# Side-chain replacements in an antibody against a DUF2769 protein

The starting design is an antibody Fv modelled against a DUF2769 domain-containing protein from Candidatus Bathyarchaeota. Every structure and binding outcome here comes from computation, with nothing measured.

Target: MTTNKINKSLCICPTCPTYNECAKDNEELLYCVSGRSITCITKESGCICPACKIAENLGLTKDYFCVYGTEKKQRGLK

Starting design: VH: EVQLVQSGAEVKKPGESLKISCKGSGYSFTDSLIGWVRQMPGKGLEWMGIIDPDDSDTRYSPSFQGQVTISADKSISTAYLQWSSLKASDTAMYYCARWDLWSHSFDFWGQGTLVTVSS VL: DIQMTQSPSSLSASVGDRVTITCRASQSVYKILNWYQQKPGKAPKLLIYAGSKLQSGVPSRFSGSGSGTDFTLTISSLQPEDFATYYCQQALGESYTFGQGTKVEVK

Predicted structure:
């Protein structure tokens, strides 16, 4: 599977209200691509995914990727 | 300690080429990005572009697209800014700065390289 | 592009003063707003990121507040080393835009 190049500087996850110190200490990023936080983020506290340029460039329409996983996972796609 | 050390000041004539450098130390160079910022004499800060030194993925400000080239050589922990043909209006201080992914900001800056372009 | 406007362009203050600098974005940048300090002849230095988070090593007299379009940098009690120019920066969009700067001068 060829992975499309993602410009990491566009990732705004660390500035999100739902992003916490656990996620920062574990250097978590790019939830919309890599999937949900496994250990650090368990609840919604506000979401800025609609403002994310990476999500926009990928055509994503869901949010809270850090809690619920990628758009594909959230839509139930295989 | 994190350090970004830039190449020395340059005095050039219009039409000459130039490549200035920014060497990072005290951190894993490929774990962060490097941005370039221009400051014209007496003026504010202008973001020029940013490079991921791991794969050379580069993004430019529209004002600078096609005007400069940003590159990196990760084997020597160095990023570059270059012009193929300098103009007098390129006279400025040029900073490199580390883009930290987890603060989403330029958290460490080089000392600057003064470029003077005059006849 | 997202335009950033700082107010005031300059101000005069004395040691001990409370200093407030504002930054306004042309559209919401949520909390994706950084503050930098630049002393004459020196490189900029990060003070505040994500609107209000204090960078390591920065004195607690510096604080940031705001979200959306209106942001404030406050110096609770100005010190001699705080005479400098301050810049806000949005980093939401594809172009990272700085404000034009606010120069804090000795009165």
């Amino acid at each position: 599977m060829t992975t499309n190049k993602i410009n990491k500087s566009l990732c705004i996850c660390p500035t999100c209200p739902t992003y916490n110190e656990c996620a920062k200490d574990n250097e978590e990023l790019l939830y919309c691509v890599s999937g949900r936080s496994i250990t650090c983020i368990t609840k919604e506290s506000g979401c800025i995914c609609p403002a994310c340029k990476i999500a926009e460039n990928l055509g994503l329409t869901k949010d809270y990727f850090c809690v619920y996983g990628t758009e594909k996972k959230q839509r139930g796609l295989k | 300690e994190v350090q970004l050390v830039q190449s020395g000041a340059e005095v050039k004539k219009p039409g000459e080429s130039l490549k200035i450098s920014c060497k990072g130390s005290g951190y894993s160079f490929t774990d962060s990005l490097i941005g370039w910022v221009r400051q014209m004499p007496g003026k504010g800060l202008e973001w020029m572009g940013i490079i991921d030194p791991d794969d050379s993925d580069t993004r430019y400000s529209p004002s600078f697209q096609g005007q400069v080239t940003i590159s990196a050589d990760k084997s020597i922990s160095t990023a570059y800014l270059q012009w193929s043909s300098l103009k007098a209006s390129d006279t400025a201080m040029y900073y490199c700065a580390r883009w930290d992914l987890w603060s989403h900001s330029f958290d460490f800056w080089g000392q600057g390289t003064l470029v003077t372009v005059s006849s | 592009d997202i335009q950033m406007t700082q107010s005031p362009s300059s101000l005069s203050a004395s040691v001990g003063d409370r200093v407030t600098i504002t930054c306004r974005a042309s559209q919401s940048v949520y909390k994706i707003l950084n503050w930098y300090q630049q002393k004459p002849g020196k490189a900029p230095k990060l003070l505040i990121y994500a609107g209000s988070k204090l960078q390591s090593g920065v004195p607690s007299r510096f604080s940031g507040s705001g979200s959306g379009t209106d942001f404030t940098l406050t110096i609770s009690s100005l010190q001699p080393e705080d005479f400098a120019t301050y810049y806000c920066q949005q980093a939401l969009g594809e172009s990272y835009t700085f404000g034009q700067g606010t120069k804090v001068e000795v009165k």

Antibody residues are marked HC (heavy chain) or LC (light chain) and numbered sequentially along each chain. Unmarked residues are the target's.

The heavy chain lies against the helical stretch around K5, K8 and S9, and its CDR-H3 reaches loop residues E27 and L29. The light chain covers I12, T15, I48, A51 and K53. Each design is compared with the parent sequence, the best so far.

## Design 1: HC L33V/LC L92V

Q: HC L33 in CDR-H1 rests on S9, and LC L92 in CDR-L3 on A51. What happens when both become valine?

A: The design scores far below the parent sequence, with no reliable pose. Shorter side chains may fail to reach the target, though either replacement could be responsible.

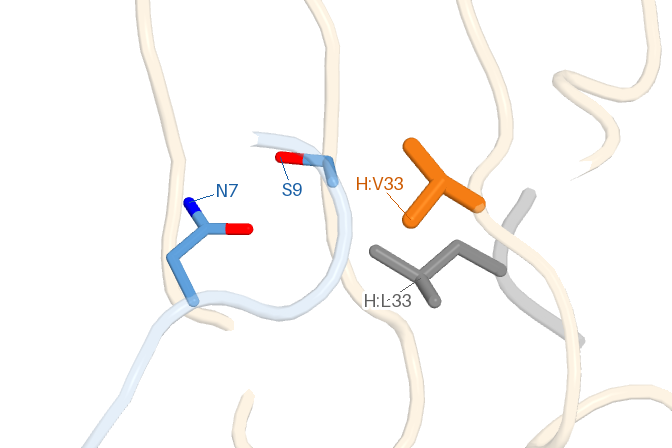
HC L33V near N7 and S9, with the old side chain gray, the new one orange and target residues blue. Throughout, dashed lines are the polar contacts of just the one model drawn; only those that persist from model to model count as bonds in the text.

## Design 2: HC W102Y/LC I32P

Q: HC W102 in CDR-H3 packs against E27 and L29 and hydrogen-bonds to the E27 backbone. LC I32 in CDR-L1 contacts I12 and T15. How do tyrosine and proline compare?

A: Predicted binding is improved, and this becomes the parent sequence. Both keep their packing partners, although the E27 hydrogen bond goes. HC L33 moves from S9 to K5 and I6, the HC T30 backbone bonds to K5, and HC D52 loses its K8 salt bridge. This reseating may explain the gain, which cannot be assigned to either replacement.

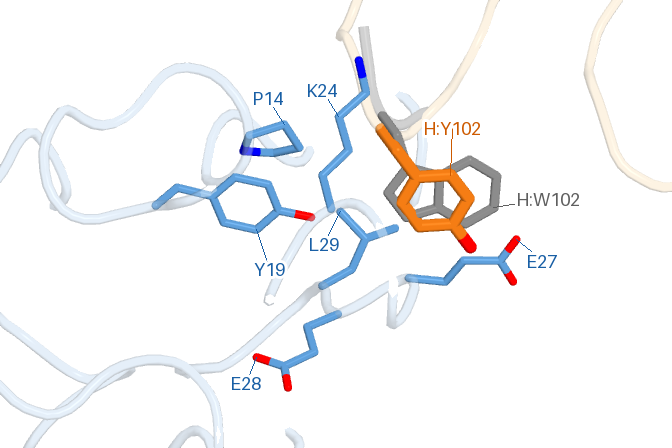
HC W102Y with Y19, K24, E27 and L29.

## Design 3: HC D52N

Q: HC D52 in CDR-H2 now touches K5 and I6, forming a salt bridge with K5. What does a neutral amide do here?

A: The modelled interface deteriorates sharply, leaving no dependable pose. Asparagine is nearly the same size, so the lost charge pairing is the likely cause.

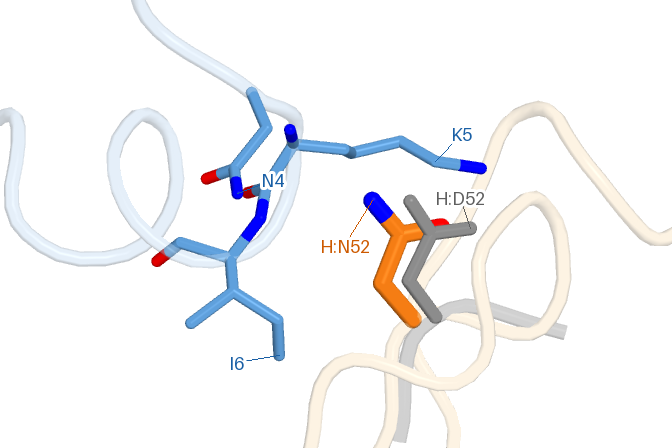
HC D52N laid onto the parent's pose, with N4, K5 and I6.

## Design 4: LC P32A

Q: LC P32 sits against I12 and T15. How does alanine fare?

A: It comes out behind in the prediction. Alanine only grazes T15, LC K31 loses T15 and I48, and LC Y49 loses its hydrogen bond to K24. Proline probably both fills this spot and shapes the loop.

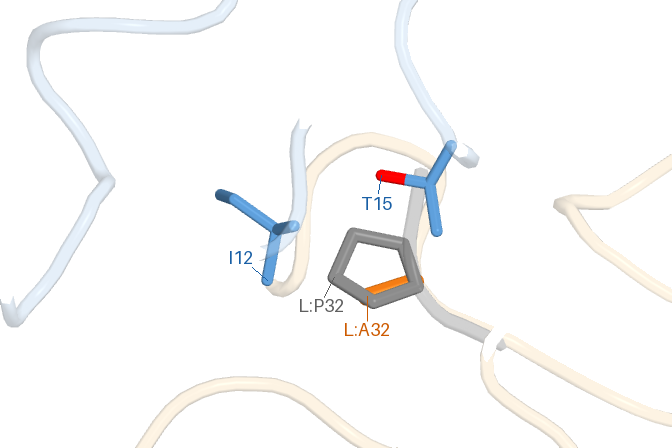
LC P32A beside I12 and T15.

## Design 5: HC W99N/LC L92V

Q: HC W99 in CDR-H3 just brushes S9, while LC L92 contacts A51. What follows from asparagine and valine?

A: Predicted binding is greatly reduced, and no convincing pose emerges. LC L92V is a suspect again, but the tryptophan may also support its own loop.

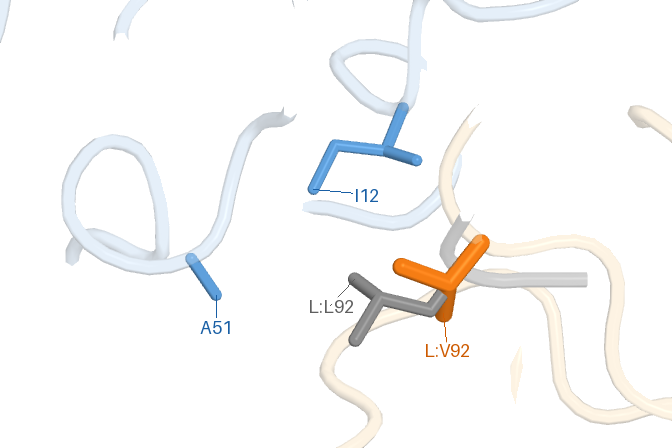
LC L92V laid onto the parent's pose, with I12 and A51.

## Design 6: HC D52I/HC Y102H

Q: HC D52 pairs with K5, and HC Y102 lies on E27 and L29. What is the effect of isoleucine and histidine?

A: The pair is expected to hurt badly, and the placement becomes uncertain. Losing the K5 salt bridge could suffice, as design 3 suggests, so histidine cannot be judged separately.

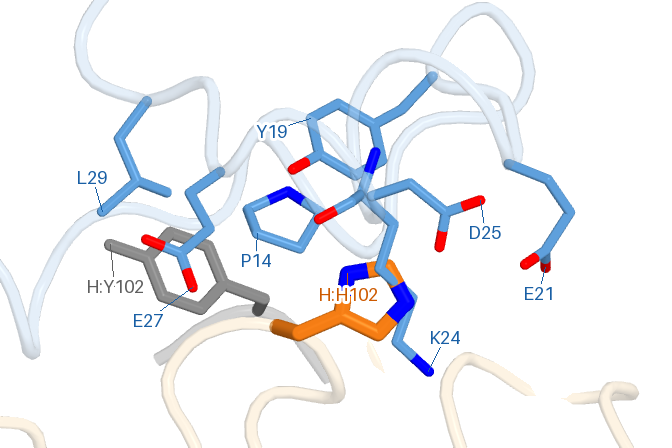
HC Y102H laid onto the parent's pose, with Y19, K24, E27 and L29.

## Design 7: LC Y30R

Q: LC Y30 in CDR-L1 lies against A51. How does arginine behave there?

A: It falls far behind in the prediction, without a trustworthy pose. A flat ring plausibly suits this nonpolar patch better than a flexible, charged side chain.

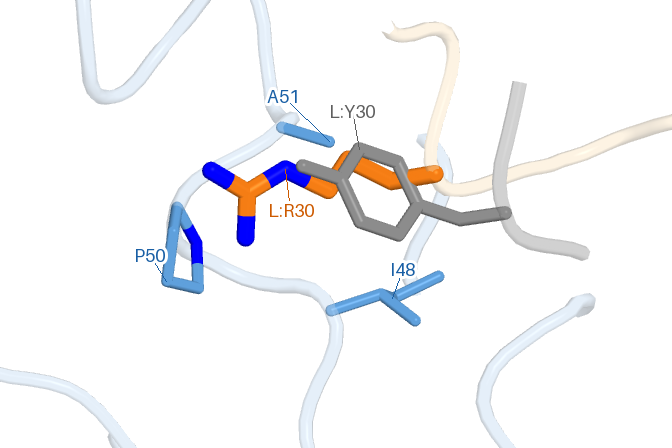
LC Y30R near I48, P50 and A51.

## Design 8: LC K31G

Q: LC K31 in CDR-L1 contacts T15, P17 and I48. What happens when its side chain is removed?

A: The modelled interface improves, and the replacement joins the parent sequence. Glycine hardly meets T15, while LC Y30 picks up I48. Lysine's length or positive charge may have suited this uncharged patch poorly.

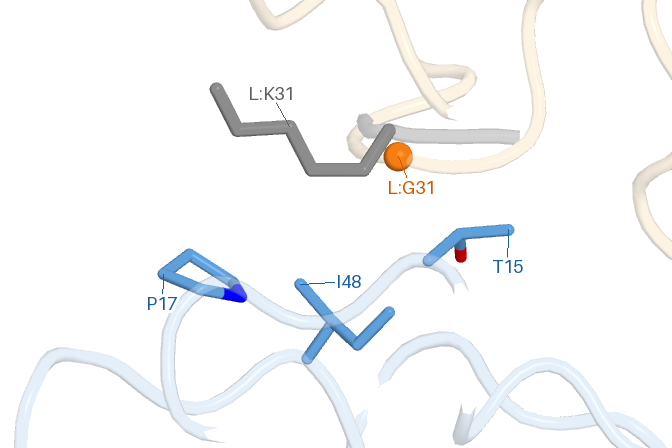
LC K31G with T15, P17 and I48.

## Design 9: HC Y102Q/LC E94I

Q: HC Y102 covers E27 and L29, and LC E94 in CDR-L3 touches L10 and K53. How do glutamine and isoleucine perform?

A: They score far below the parent sequence. Glutamine trades L29 for K24, isoleucine trades K53 for I6, and HC R59 loses its hydrogen bonds to S9 and the I6 backbone. Any of these losses could contribute.

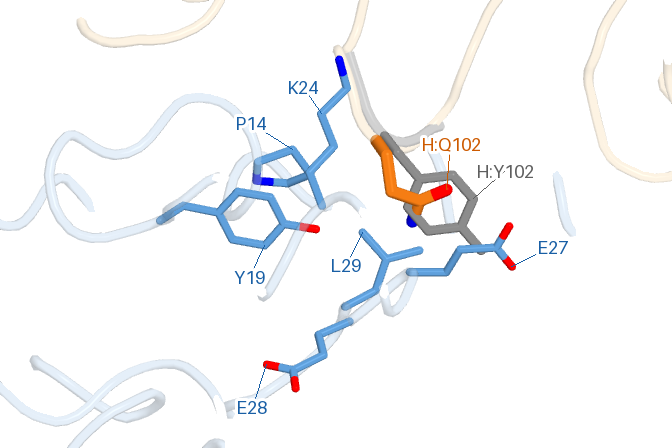
HC Y102Q with K24, E27 and L29.

## Design 10: HC Y102N

Q: What if asparagine alone replaces the HC Y102 ring on E27 and L29?

A: Predicted binding is reduced. Asparagine keeps E27 and hydrogen-bonds to Y19 and the E28 backbone, but leaves L29. The new bonds apparently do not repay the lost ring packing.

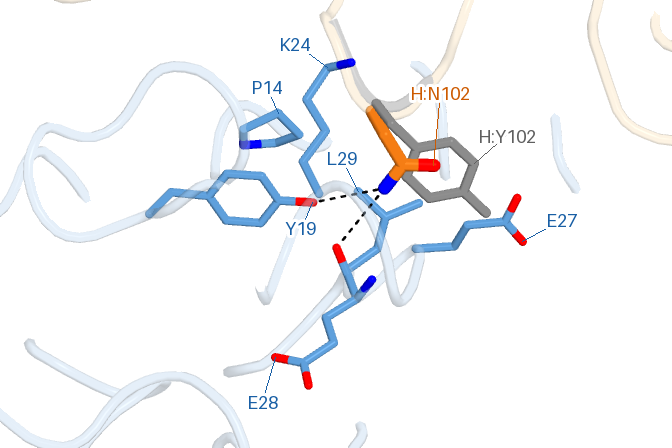
HC Y102N with Y19, E27, E28 and L29.

## Design 11: HC F29S

Q: HC F29 in CDR-H1 has no lasting target contact. What does serine do in its place?

A: Predicted binding is essentially unchanged, so the parent sequence stays. The backbones of HC S29 and HC S32 bond to K5 in place of HC T30, while HC D31 nears the like-charged E27. Gains and losses seem to cancel.

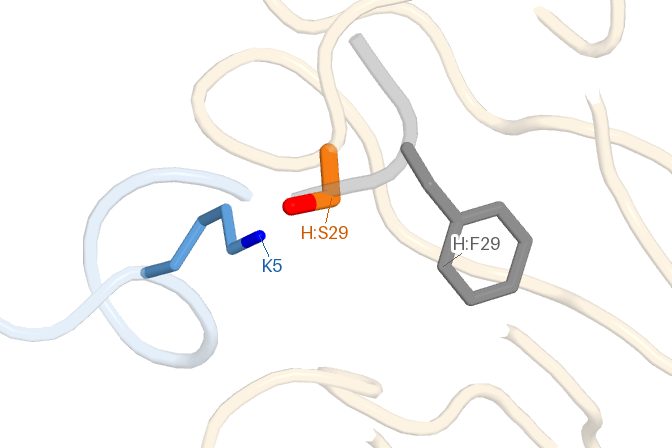
HC F29S near K5.

## Design 12: HC L101Y/HC Y102F

Q: HC L101 in CDR-H3 nestles among K5, K8, S9 and L29, while HC Y102 meets E27 and L29. How do tyrosine and phenylalanine compare?

A: The design scores level with the parent sequence and is not kept. Both retain their contacts; tyrosine adds a hydrogen bond to the K5 backbone, and phenylalanine reaches K24. Both sites appear to accept these rings, unless opposing effects cancel.

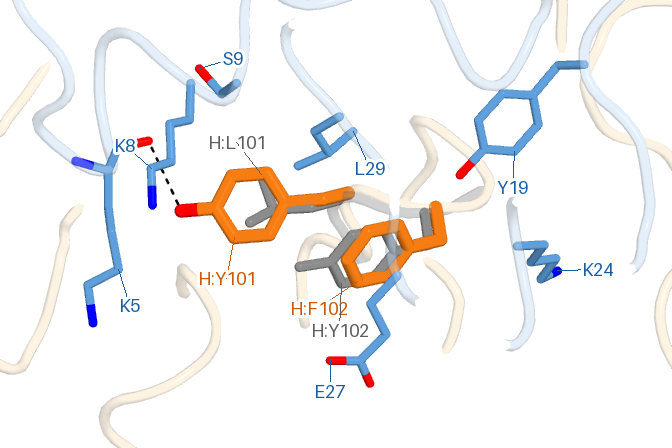
HC L101Y/HC Y102F with K5, K8, S9, K24, E27 and L29.

## Design 13: HC Y102F/LC L92P

Q: HC Y102 rests on E27 and L29, and LC L92 now spans I12 and A51. What comes of phenylalanine with proline?

A: The modelled interface deteriorates severely, and no pose is credible. Since design 12 tolerates the phenylalanine, proline is the likelier cause, perhaps by distorting CDR-L3 or removing leucine's reach.

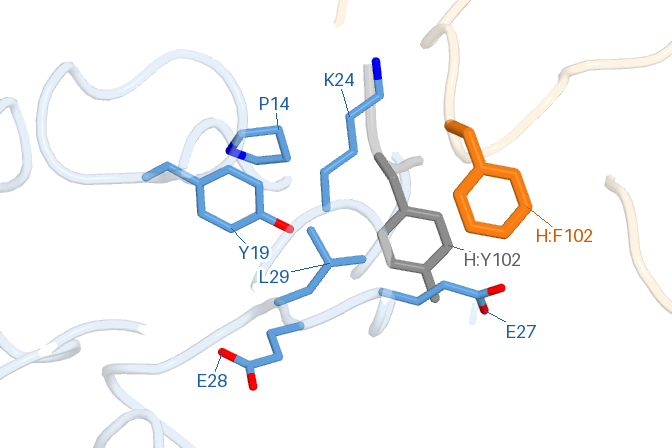
HC Y102F with K24, E27 and L29.

## Design 14: HC T58I/LC G31D

Q: HC T58 in CDR-H2 skims I6, and LC G31 skims T15. What do isoleucine and aspartate bring?

A: The prediction is about even, and neither is carried forward. Isoleucine still only skims I6, while aspartate contacts T15, P17 and I48, as lysine did. This suggests that the site has room for a side chain, and that lysine in particular fitted poorly.

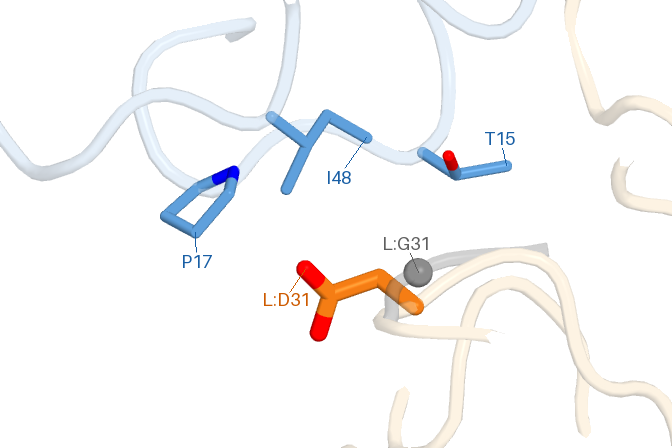
LC G31D with T15, P17 and I48.

## Design 15: HC Y102I/LC K53L

Q: HC Y102 packs against E27 and L29, while LC K53 in CDR-L2 lightly touches P14 and Y19. How do two aliphatic replacements fare?

A: Together they are expected to hurt. Isoleucine keeps both contacts and adds K24, while leucine makes no stable contact. A branched chain may substitute poorly for a ring, or the lysine may matter.

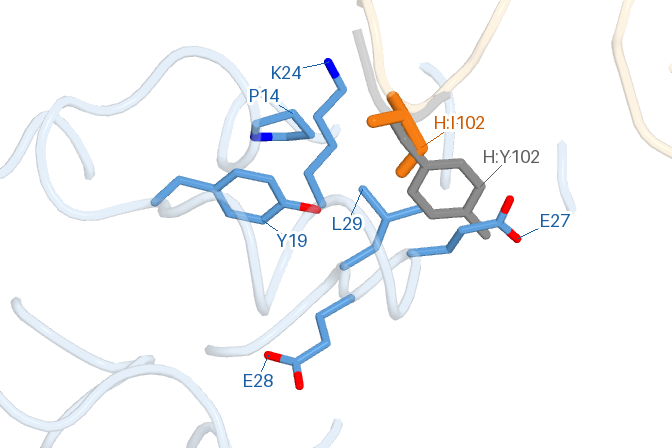
HC Y102I with K24, E27 and L29.

## Design 16: HC L101E/LC L92V

Q: HC L101 contacts K5, K8, S9 and L29, and LC L92 contacts I12 and A51. What happens with glutamate and valine?

A: Predicted binding drops steeply, with no reliable placement. Despite the nearby lysines, burying a charge against L29 may be costly. However, every design carrying LC L92V fares this way, so glutamate's share is unknown.

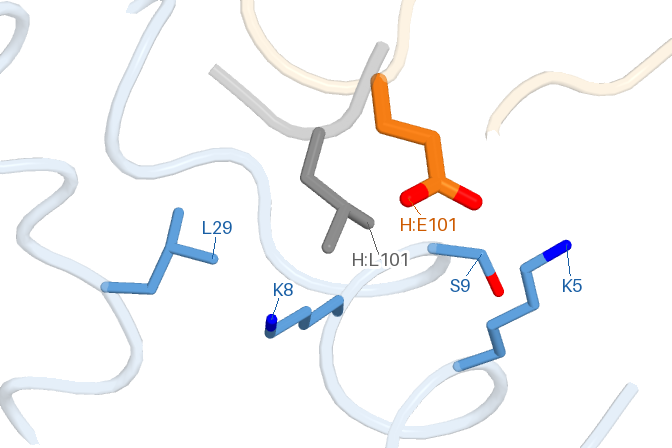
HC L101E with K5, K8, S9 and L29.

## Design 17: HC D100Y/HC L101F

Q: HC D100 in CDR-H3 makes no persistent contact, while HC L101 touches K5, K8, S9 and L29. What is the effect of two aromatics?

A: The design comes out ahead in the prediction and becomes the parent sequence. Phenylalanine keeps leucine's partners, the new tyrosine grazes K24 and E27, and HC Y102 gains E28. Fuller packing or removing an acid near E27 could explain it; neither replacement is tested alone.

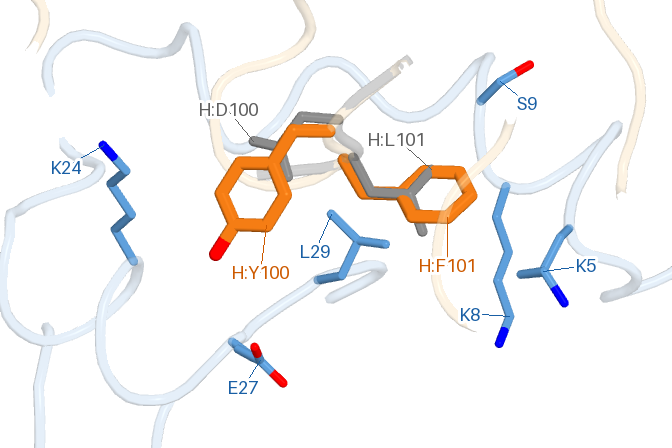
HC D100Y/HC L101F with K5, K8, S9, K24, E27 and L29.

## Design 18: HC S32Y

Q: HC S32 in CDR-H1 makes only glancing contact with K5. How does tyrosine compare?

A: Predicted binding is about the same, and the parent sequence stands. The ring finds no regular target partner, which probably explains the indifference.

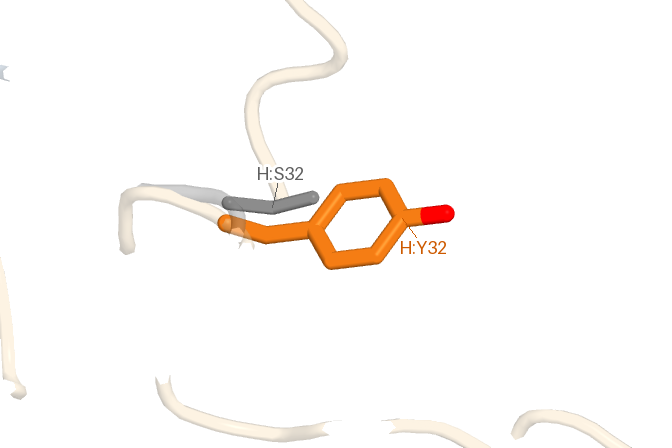
HC S32Y, with no target residue close enough to draw.

## The final design

The best overall is design 17, carrying HC D100Y/HC L101F/HC W102Y/LC K31G/LC I32P. It scores far above the starting design, and its interface is confidently predicted.

Final sequence: VH: EVQLVQSGAEVKKPGESLKISCKGSGYSFTDSLIGWVRQMPGKGLEWMGIIDPDDSDTRYSPSFQGQVTISADKSISTAYLQWSSLKASDTAMYYCARWYFYSHSFDFWGQGTLVTVSS VL: DIQMTQSPSSLSASVGDRVTITCRASQSVYGPLNWYQQKPGKAPKLLIYAGSKLQSGVPSRFSGSGSGTDFTLTISSLQPEDFATYYCQQALGESYTFGQGTKVEVK

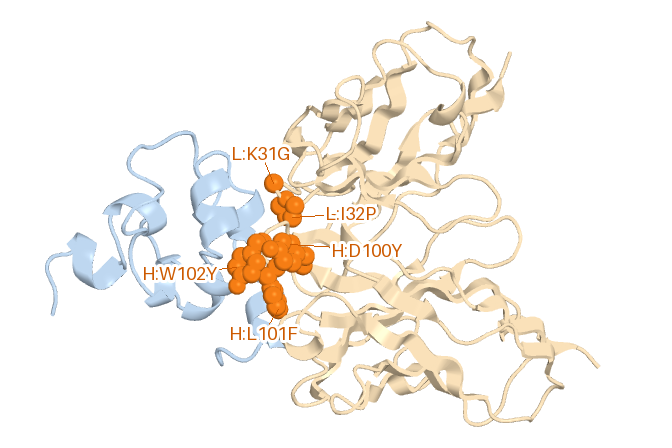
The final complex, with the target pale blue, the binder pale orange and side chains that differ from the start as orange spheres.

## What this target wants from a binder

At K5 and I6, the predictions favor an acidic HC D52 to pair with the lysine, with HC L33 packing alongside. In CDR-H3 they favor aromatics: HC F101 against K5, K8, S9 and L29, and HC Y102 across E27 to L29, accompanied by HC Y100. HC R59 and HC H104 supply hydrogen bonds to S9 and the C11 backbone, though neither is varied.

On the light chain, they favor a ring at LC 30 against A51, glycine at LC 31, proline at LC 32 against I12 and T15, and leucine at LC 92 between I12 and A51.

They argue against neutralizing HC D52, arginine at LC 30, lysine at LC 31, alanine at LC 32 and a small amide at HC 102. Valine and proline at LC 92 also look risky, although they appear only in paired replacements.